# Fitting a minibinder to a DUF1507 family protein

A phenylalanine sits amid the binding site on this target, a DUF1507 family protein from Lactobacillaceae. Around its ring lie nonpolar helical side chains, a short loop and a rim of charged residues.

Target sequence, possibly one domain of the protein: MSETVSKQKALENLQKDADNIRYLLKKQRSFLCLTECPAFEEVADTRIYGFTCEVHFAVSCGFLTLANGKKMIRELEDDLDDIRDEAFRGQEGRNE

Starting minibinder, 79 residues long: SDKEIDKLLDKMEKSIGKIAKEMEENGGEPNPESMKEFSSLAMEAYDLIMKEKDPIIKEIRYFILLILLSTLFDVLINN

Here is the predicted structure of the unmutated complex.
């Protein structure tokens, strides 16, 4: 079994996990009625934290650079921040 | 009351099952009306949990709410 096959599988799983989190965030964004429930943010943060652990493992294995890992994590955190910003604006319930 | 929050949590669990079944019938996409129903139940449960005066019971109930939300997330991504 070659190292290349194992590395490719690990990176595929990382991308799949990132895509799954983005999908979850997109669906929750579409159903903004959870904006008054902090439990959603906590569950989303927990999922992103689990992903950061996977990224750090892949970096420690030499499968992924630290810089690329941080970029993947930042993209997910930015997506969650966008949801927080949308929830905050909707929660105010004002014209301006 | 304890019975009111228990009923809400039960409704949330049943709503997750309904969403899962609808996704199987709809090519992996959740029914928007069912998702909004779940979200409404979650908000109502959160409000009742936050009114609980016993901090241990409050924390346990809040953790159950987190489990239900995480379970819905699993349903959404496993299709």
């Amino acid at each position: 079994m070659s190292e290349t096959v194992s590395k490719q599988k690990a990176l595929e799983n990382l991308q799949k996990d990132a895509d799954n989190i983005r999908y979850l965030l997109k669906k929750q964004r579409s159903f903004l009625c959870l904006t008054e429930c902090p439990a959603f943010e906590e569950v989303a943060d927990t999922r992103i934290y689990g992903f950061t652990c996977e990224v750090h493992f892949a970096v420690s294995c030499g499968f992924l650079t630290l810089a690329n890992g941080k970029k993947m994590i930042r993209e997910l955190e930015d997506d969650l921040d966008d949801i927080r910003d949308e929830a905050f604006r909707g929660q105010e319930g004002r014209n301006e | 009351s304890d019975k009111e929050i228990d009923k809400l949590l039960d409704k949330m669990e049943k709503s997750i099952g309904k969403i899962a079944k609808e996704m199987e019938e709809n090519g992996g996409e959740p029914n928007p009306e069912s998702m909004k129903e779940f979200s409404s139940l979650a908000m109502e449960a959160y409000d009742l949990i936050m009114k609980e005066k016993d901090p241990i019971i409050k924390e346990i109930r809040y953790f159950i709410l987190l489990i239900l939300l995480s379970t819905l997330f699993d349903v959404l991504i496993n299709n």

All structures here are computed models, so every effect on binding is a prediction rather than a measurement.

The binder's third helix covers that phenylalanine, target Phe40, along with target Leu24, Ala39 and Val43, and reaches target Glu42 and Arg47. Its second helix follows the target from Phe31 to Pro38. Each step applies mutations to the best design so far, called the incumbent.

## The nonpolar center and its rim

What do L69A and F73H, both in the third helix, do to the starting design? Predicted affinity falls sharply. Binder Leu69 and Phe73 both rest on target Phe40 and Val43, and the variant has no reliable bound arrangement. A shorter side chain and a more polar ring probably cover this greasy surface poorly.

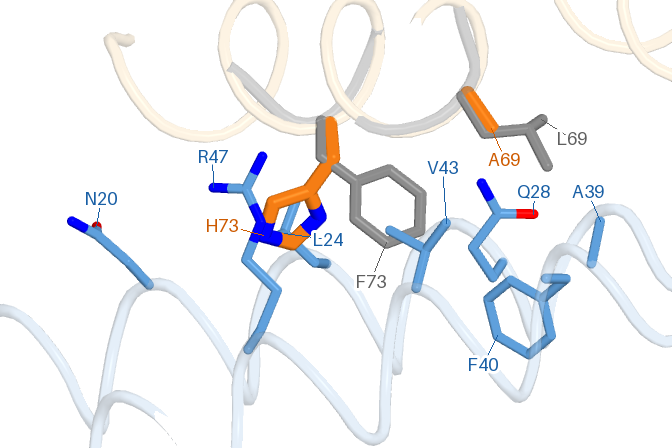
L69A and F73H are laid onto the earlier design's pose, with old side chains gray, new ones orange and target residues, including Leu24, Phe40 and Val43, blue. Here and below, any dashes link polar atoms that lie close in one sampled model; a bond that most other predictions lack is treated as absent in the text.

How does the design fare with E29P in a loop and S39E in the second helix? It is expected to be a much weaker binder. Originally, binder Glu29 forms a salt bridge with target Lys27, and binder Ser39 lies against target Leu34. The variant cannot be placed with confidence, perhaps because it removes a charge pair and puts a carboxylate beside leucine.

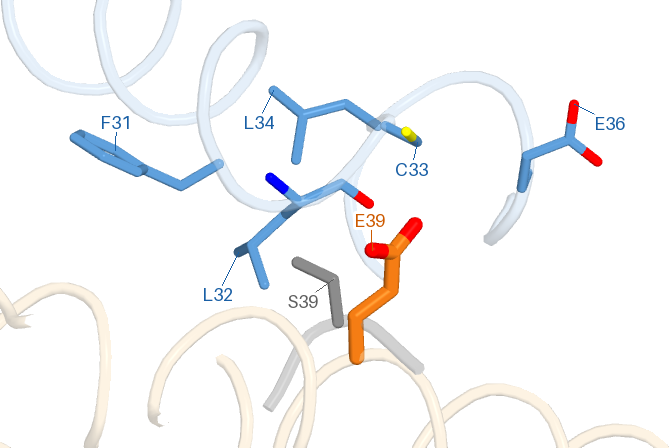
S39E is shown with target Phe31, Cys33, Leu34 and Glu36.

What follows from L66F and F73D in the third helix? The pair is predicted to diminish binding greatly. Binder Leu66 ordinarily meets target Ala39, Glu42 and Val43, while binder Phe73 spans the nonpolar center. No dependable pose emerges, though burying aspartate in place of an aromatic ring is a plausible cost.

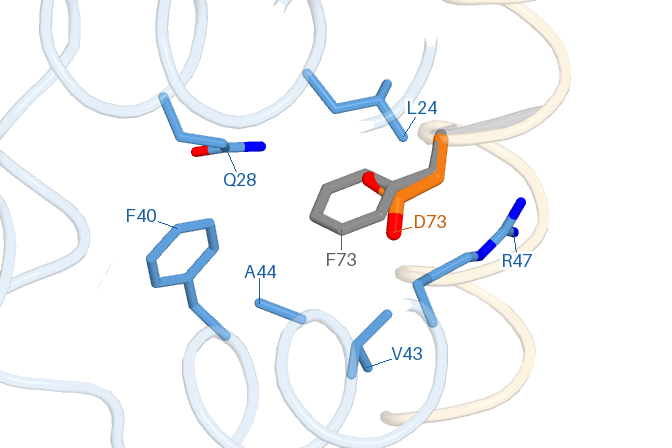
F73D is laid onto the earlier design's pose among target Leu24, Phe40, Val43 and Arg47.

## Around the target's loop and the helix after it

Where do K36H and S39G, in the second helix, take the design? Predicted affinity rises, and the variant becomes the incumbent. Binder Lys36 only grazes target Phe31 and binder Ser39 touches target Leu34, while neither replacement holds a lasting contact. Elsewhere, binder Met43 gains packing against target Cys37, and binder Tyr62 against target Glu42, so the helices may settle differently.

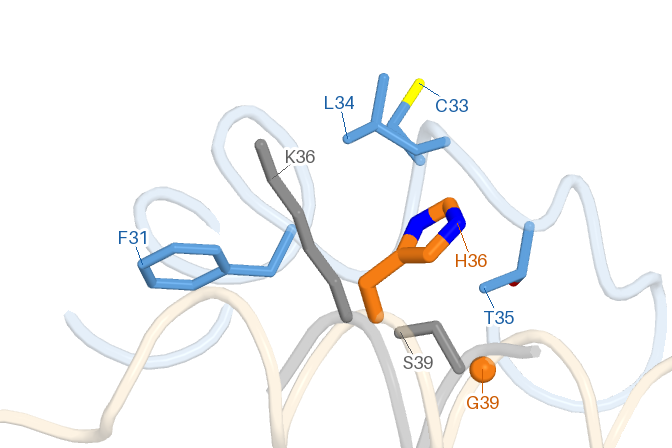
K36H and S39G appear with target Phe31, Cys33, Leu34 and Thr35.

What happens when the third helix takes L66H and I69's branched side chain through L69I? Together they are predicted to boost binding, and both are carried forward. Binder His66 keeps target Val43 but trades target Ala39 and Glu42 for Thr46. Binder Ile69 covers target Ala39, Phe40 and Val43 just as leucine does, while binder Pro30 slips off target Lys27. Histidine may suit this partly polar edge, but neither mutation can be credited alone.

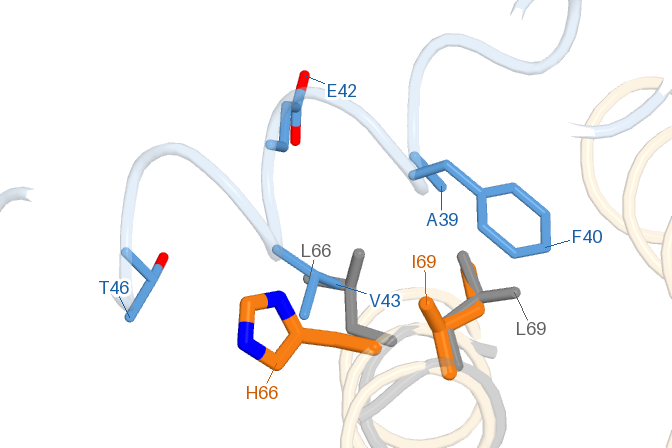
L66H and L69I are shown against target Ala39, Phe40, Glu42, Val43 and Thr46.

And M43S in the second helix, with L72F in the third? This variant is expected to be a stronger binder and takes over as incumbent. Binder Ser43 exchanges methionine's packing on target Cys37 for a hydrogen bond to the backbone of target Glu36. Binder Phe72 reaches target Phe40, where leucine has no steady contact, and binder His66 now packs against and hydrogen-bonds to target Glu42. Any of these could contribute.

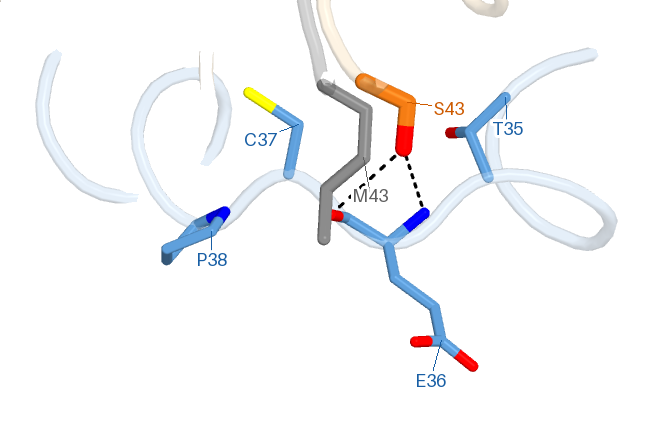
M43S is shown beside target Thr35, Glu36, Cys37 and Pro38.

## The binder's framework and the loop-facing edge

Do K21R in the first helix and T71K in the third change anything? Predicted affinity holds about level, and the incumbent stays. Neither position engages the target before or after. Binder Ser43 loses its hydrogen bond to target Glu36, which suggests that this bond matters little on its own.

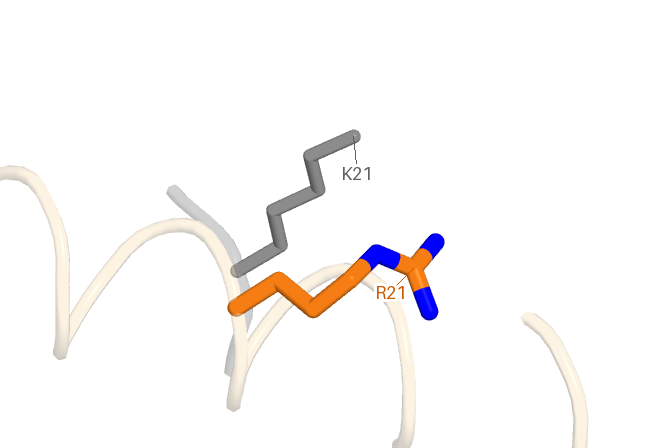
K21R is shown with no target residue close enough to draw.

What if K21R comes with I60G in the third helix? Binding is predicted to be much the same, so neither is kept. Both positions stay off the target. Binder His36 picks up target Cys33 and binder Phe72 picks up target Leu34, while binder Ser43 loses its bond and binder His66 leaves target Glu42. These shifts may cancel.

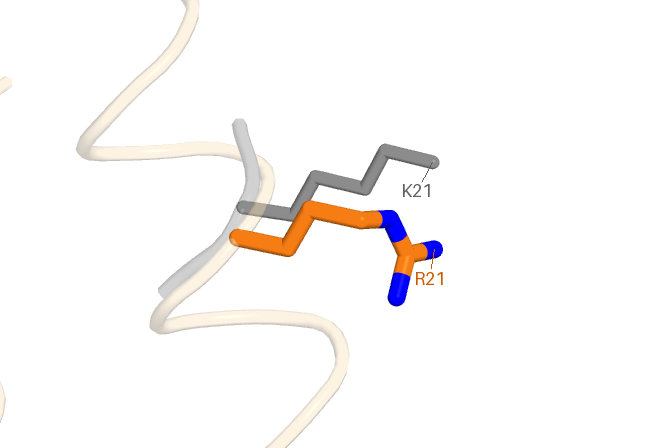
K21R appears without any target residue in drawing range.

How about K3P in the first helix and R61K in the third? Expected binding is essentially unchanged, as is the incumbent. Neither the old nor the new side chains make steady target contacts. Proline can disrupt a helix, but is probably tolerated this near its beginning.

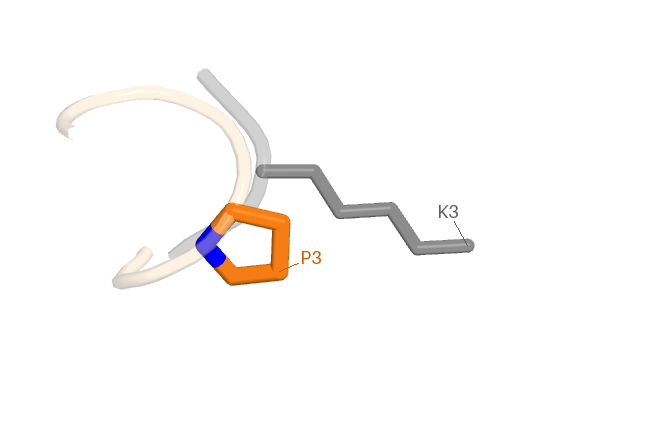
K3P is shown, with the target too distant to be drawn.

What comes of S43N together with F72L? Predicted affinity stays about where it is, and the incumbent remains. Binder Asn43 bonds to the backbone of target Cys37 instead of Glu36, and the restored binder Leu72 gives up target Phe40. The ring at binder position 72 thus looks dispensable, and the earlier gain may owe more to replacing binder Met43 with a smaller, polar residue.

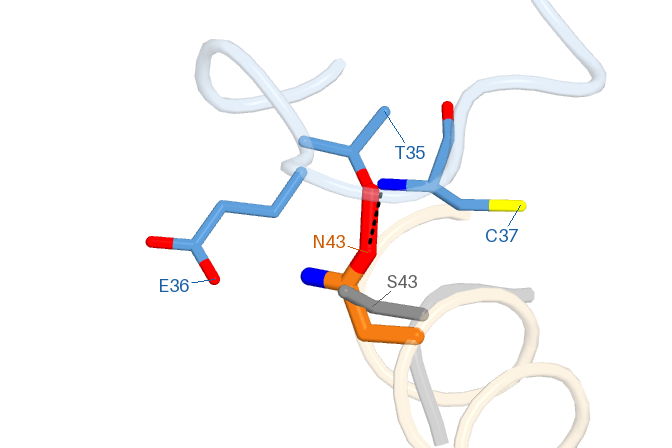
S43N is shown next to target Thr35, Glu36 and Cys37.

## Between target Leu24 and Arg47

How does the end of the third helix take F73I and I77V? Predicted affinity falls steeply. Binder Ile73 still meets target Leu24, Phe40 and Val43, but touches target Arg47 instead of Ala44. Binder Val77 retains only target Asn20, losing Tyr23 and Leu24, and binder Leu76 also leaves target Leu24. The smaller side chains probably underfill this patch despite being nonpolar.

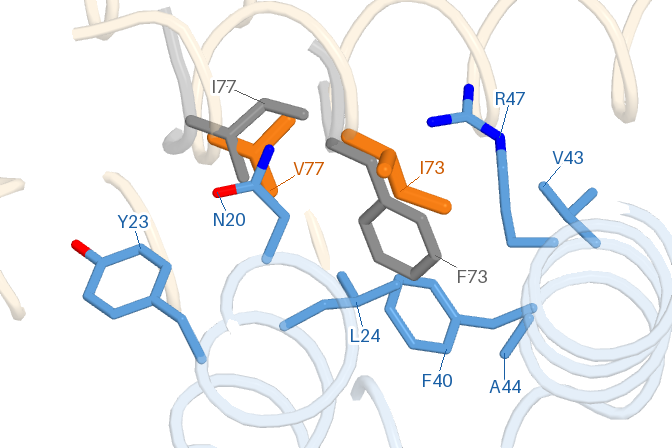
F73I and I77V are shown with target Asn20, Tyr23, Leu24, Phe40 and Val43.

What is the effect of D74N and I77F in the same stretch? They are predicted to diminish binding severely. The salt bridge from binder Asp74 to target Arg47 becomes a hydrogen bond from a neutral amide. Binder Phe77 keeps isoleucine's partners, but binder Leu76 loses target Leu24 and binder Tyr62 loses target Ala39. Lost charge attraction, a bulky ring displacing the helix, or both could be responsible.

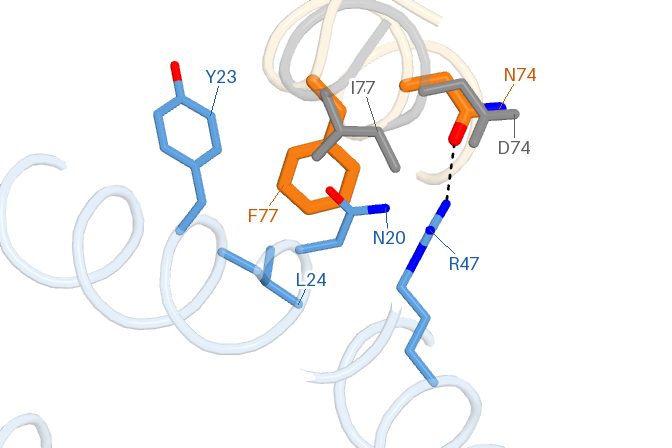
D74N and I77F appear with target Asn20, Tyr23, Leu24 and Arg47.

What do I56F and S70D, both in the third helix, bring? The variant is expected to bind about as well as the incumbent and is not adopted. Binder position 56 stays clear of the target. Binder Asp70 keeps serine's backbone hydrogen bond with target Arg47, turns the other hydrogen bond into a salt bridge and touches target Val43. The cost of stripping water from a carboxylate may offset the added attraction.

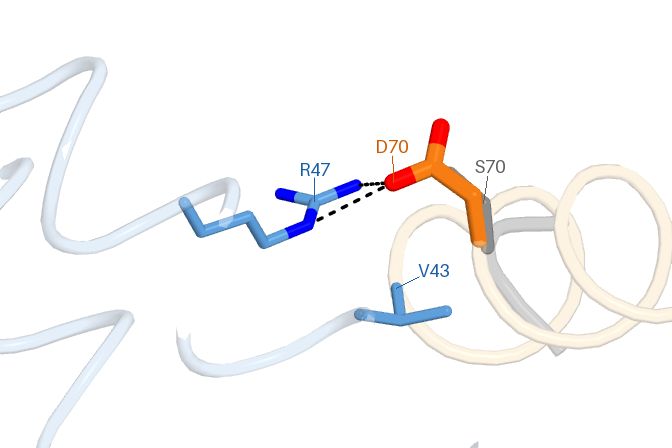
S70D is shown with target Val43 and Arg47.

What about F73I paired with L76F? The result is expected to be a far weaker binder. Binder Ile73 holds target Leu24 and Val43 but loses Phe40 and Ala44. Binder Phe76 lies against target Lys27 instead of Leu24, which binder Ile77 also abandons. Poorer coverage of the target's nonpolar surface is again a likely cause.

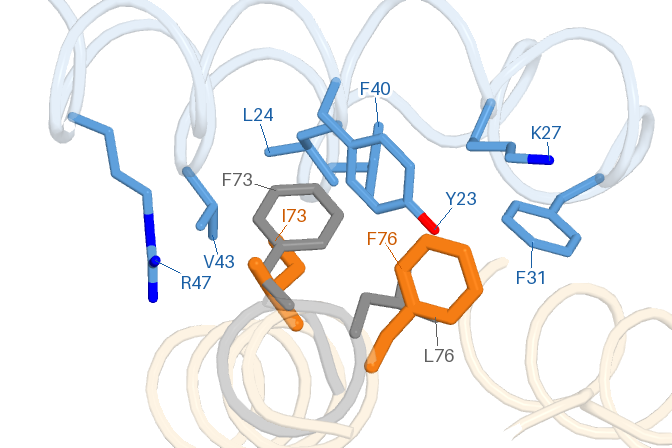
F73I and L76F are shown among target Leu24, Lys27, Phe40 and Val43.

## Target Phe40 and the flanking helix

How does the third helix respond to I69M and F72Y? Predicted affinity falls a long way. Binder Met69 keeps target Phe40 and Val43 but swaps target Ala39 for Leu32. Binder Tyr72 leaves target Phe40 to hydrogen-bond with target Gln28, and binder Phe38 and Ala42 lose that ring too. The new polar contact apparently cannot make up for the loosened packing.

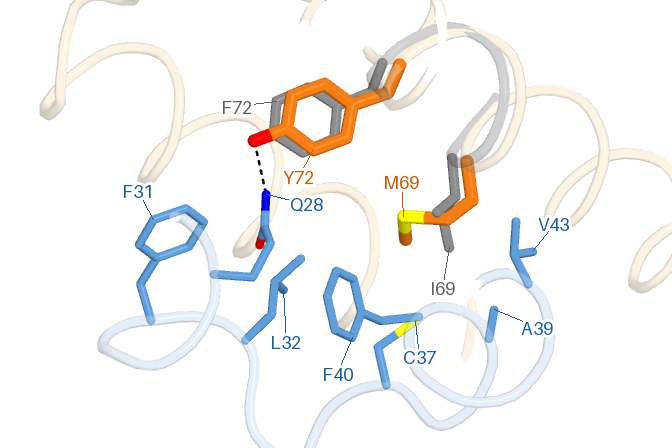
I69M and F72Y appear with target Gln28, Leu32, Ala39, Phe40 and Val43.

And if I69M is joined by F38L in the second helix? This combination is predicted to diminish binding greatly. Binder Leu38 lacks phenylalanine's contact with target Phe40, and binder Met69 keeps only that ring, losing target Ala39 and Val43. Both methionine variants lose target Ala39, hinting that a branched side chain fits better than a long, flexible one.

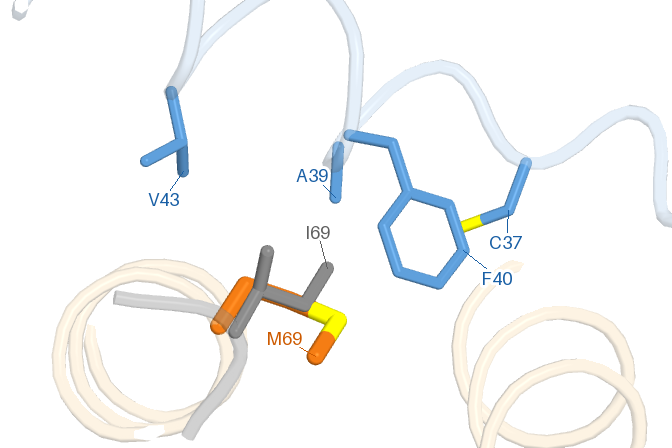
I69M is shown against target Cys37, Ala39, Phe40 and Val43.

Where do P30A, in the binder's loop, and I77F lead? They give what is expected to be a much weaker binder. In the incumbent, binder Pro30 rests on target Lys27. Alanine does not, and binder Glu29 loses its salt bridge to that lysine. Binder Phe77 reaches only target Asn20, and binder Leu76 leaves target Leu24, as it does in the other I77F variant. Either disturbance could account for the drop.

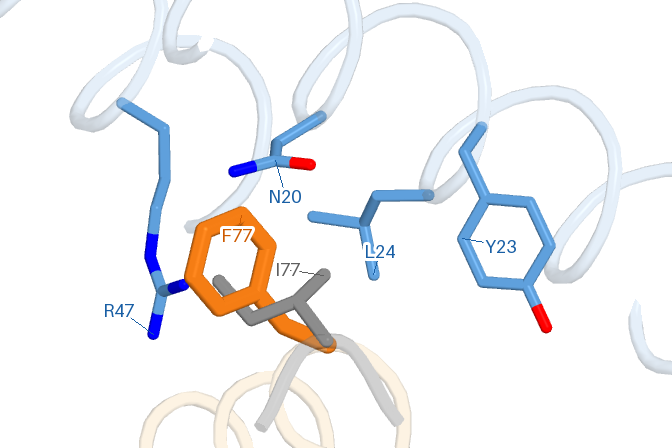
I77F is shown with target Asn20, Tyr23, Leu24 and Arg47.

What results from H36Y in the second helix and F72E in the third? Predicted affinity falls, though less drastically. Binder position 36 merely brushes target Phe31 with either ring. Binder Glu72 gives up target Phe40 for a hydrogen bond to target Gln28, and binder Ile77 loses target Tyr23. Since leucine is tolerated at binder position 72 without touching target Phe40, a charge near the nonpolar center is a likelier problem than the missing ring.

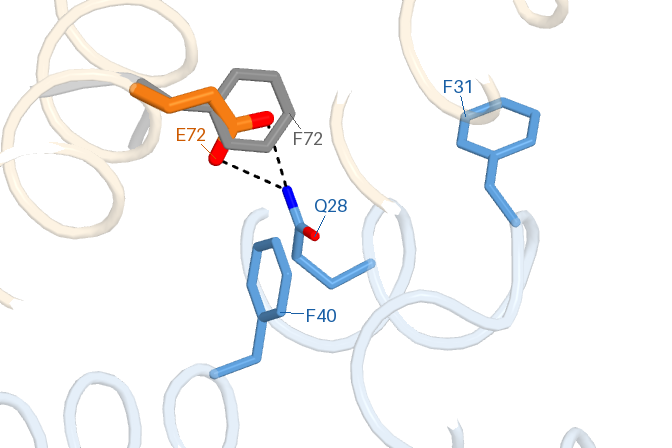
F72E appears beside target Gln28, Phe31 and Phe40.

What if the third helix exchanges a ring and a branched chain, through I69F and F73I? The swap is predicted to diminish binding severely. In the incumbent, binder Ile69 and Phe73 share target Phe40 and Val43, whereas the variant finds no trustworthy pose. The composition is identical, so the placement of each shape seems to matter.

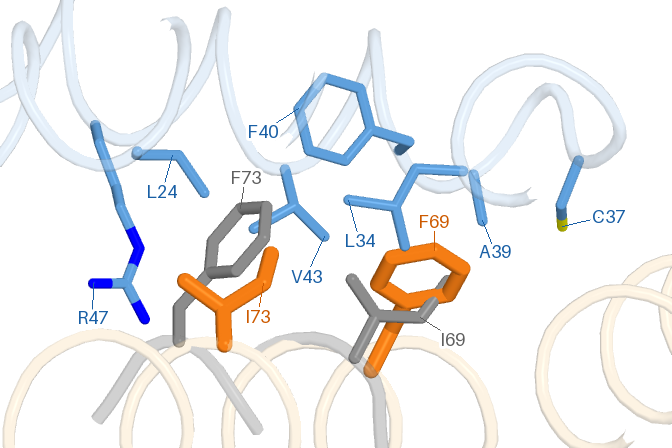
I69F and F73I are laid onto the earlier design's pose near target Leu24, Ala39, Phe40 and Val43.

## What this target wants from a binder

The best design overall carries K36H, S39G, M43S, L66H, L69I and L72F, and is expected to be a far stronger binder than the start.

Final sequence: SDKEIDKLLDKMEKSIGKIAKEMEENGGEPNPESMHEFGSLASEAYDLIMKEKDPIIKEIRYFILHILISTFFDVLINN

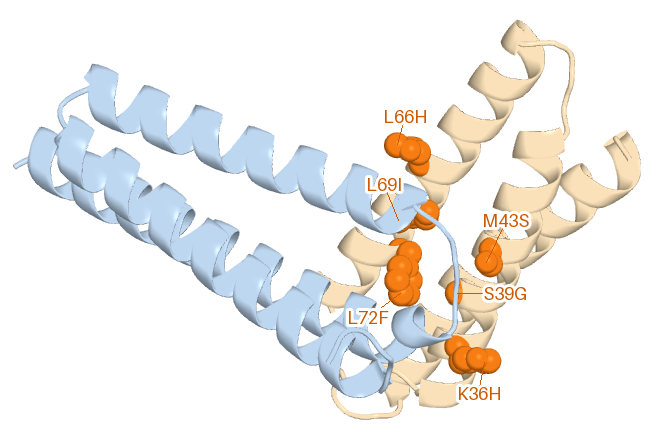
The final complex is shown with the target pale blue, the binder pale orange and side chains that differ from the start as orange spheres.

The predictions favor a closely fitted nonpolar face over target Leu24, Ala39, Phe40 and Val43. On the binder, this means phenylalanine at 73 and branched aliphatic side chains at 69, 76 and 77, with Phe38 and Ala42 helping to enclose the target's central ring. Because mutations come in pairs, each preference is an inference.

At the rim, the favored design pairs binder Asp74 with target Arg47 and binder Glu29 with target Lys27, while binder Tyr62 and His66 hydrogen-bond to target Glu42. A small polar residue at binder position 43 suits the backbone of the target's loop. There appears to be room for serine or aspartate at binder position 70, and phenylalanine or leucine at 72.

The predictions argue against replacing binder Phe73, putting alanine, methionine or phenylalanine at binder position 69, or resizing binder Leu76 and Ile77. They also disfavor variants that give up the rim's salt bridges or bring a carboxylate against the target's nonpolar surface.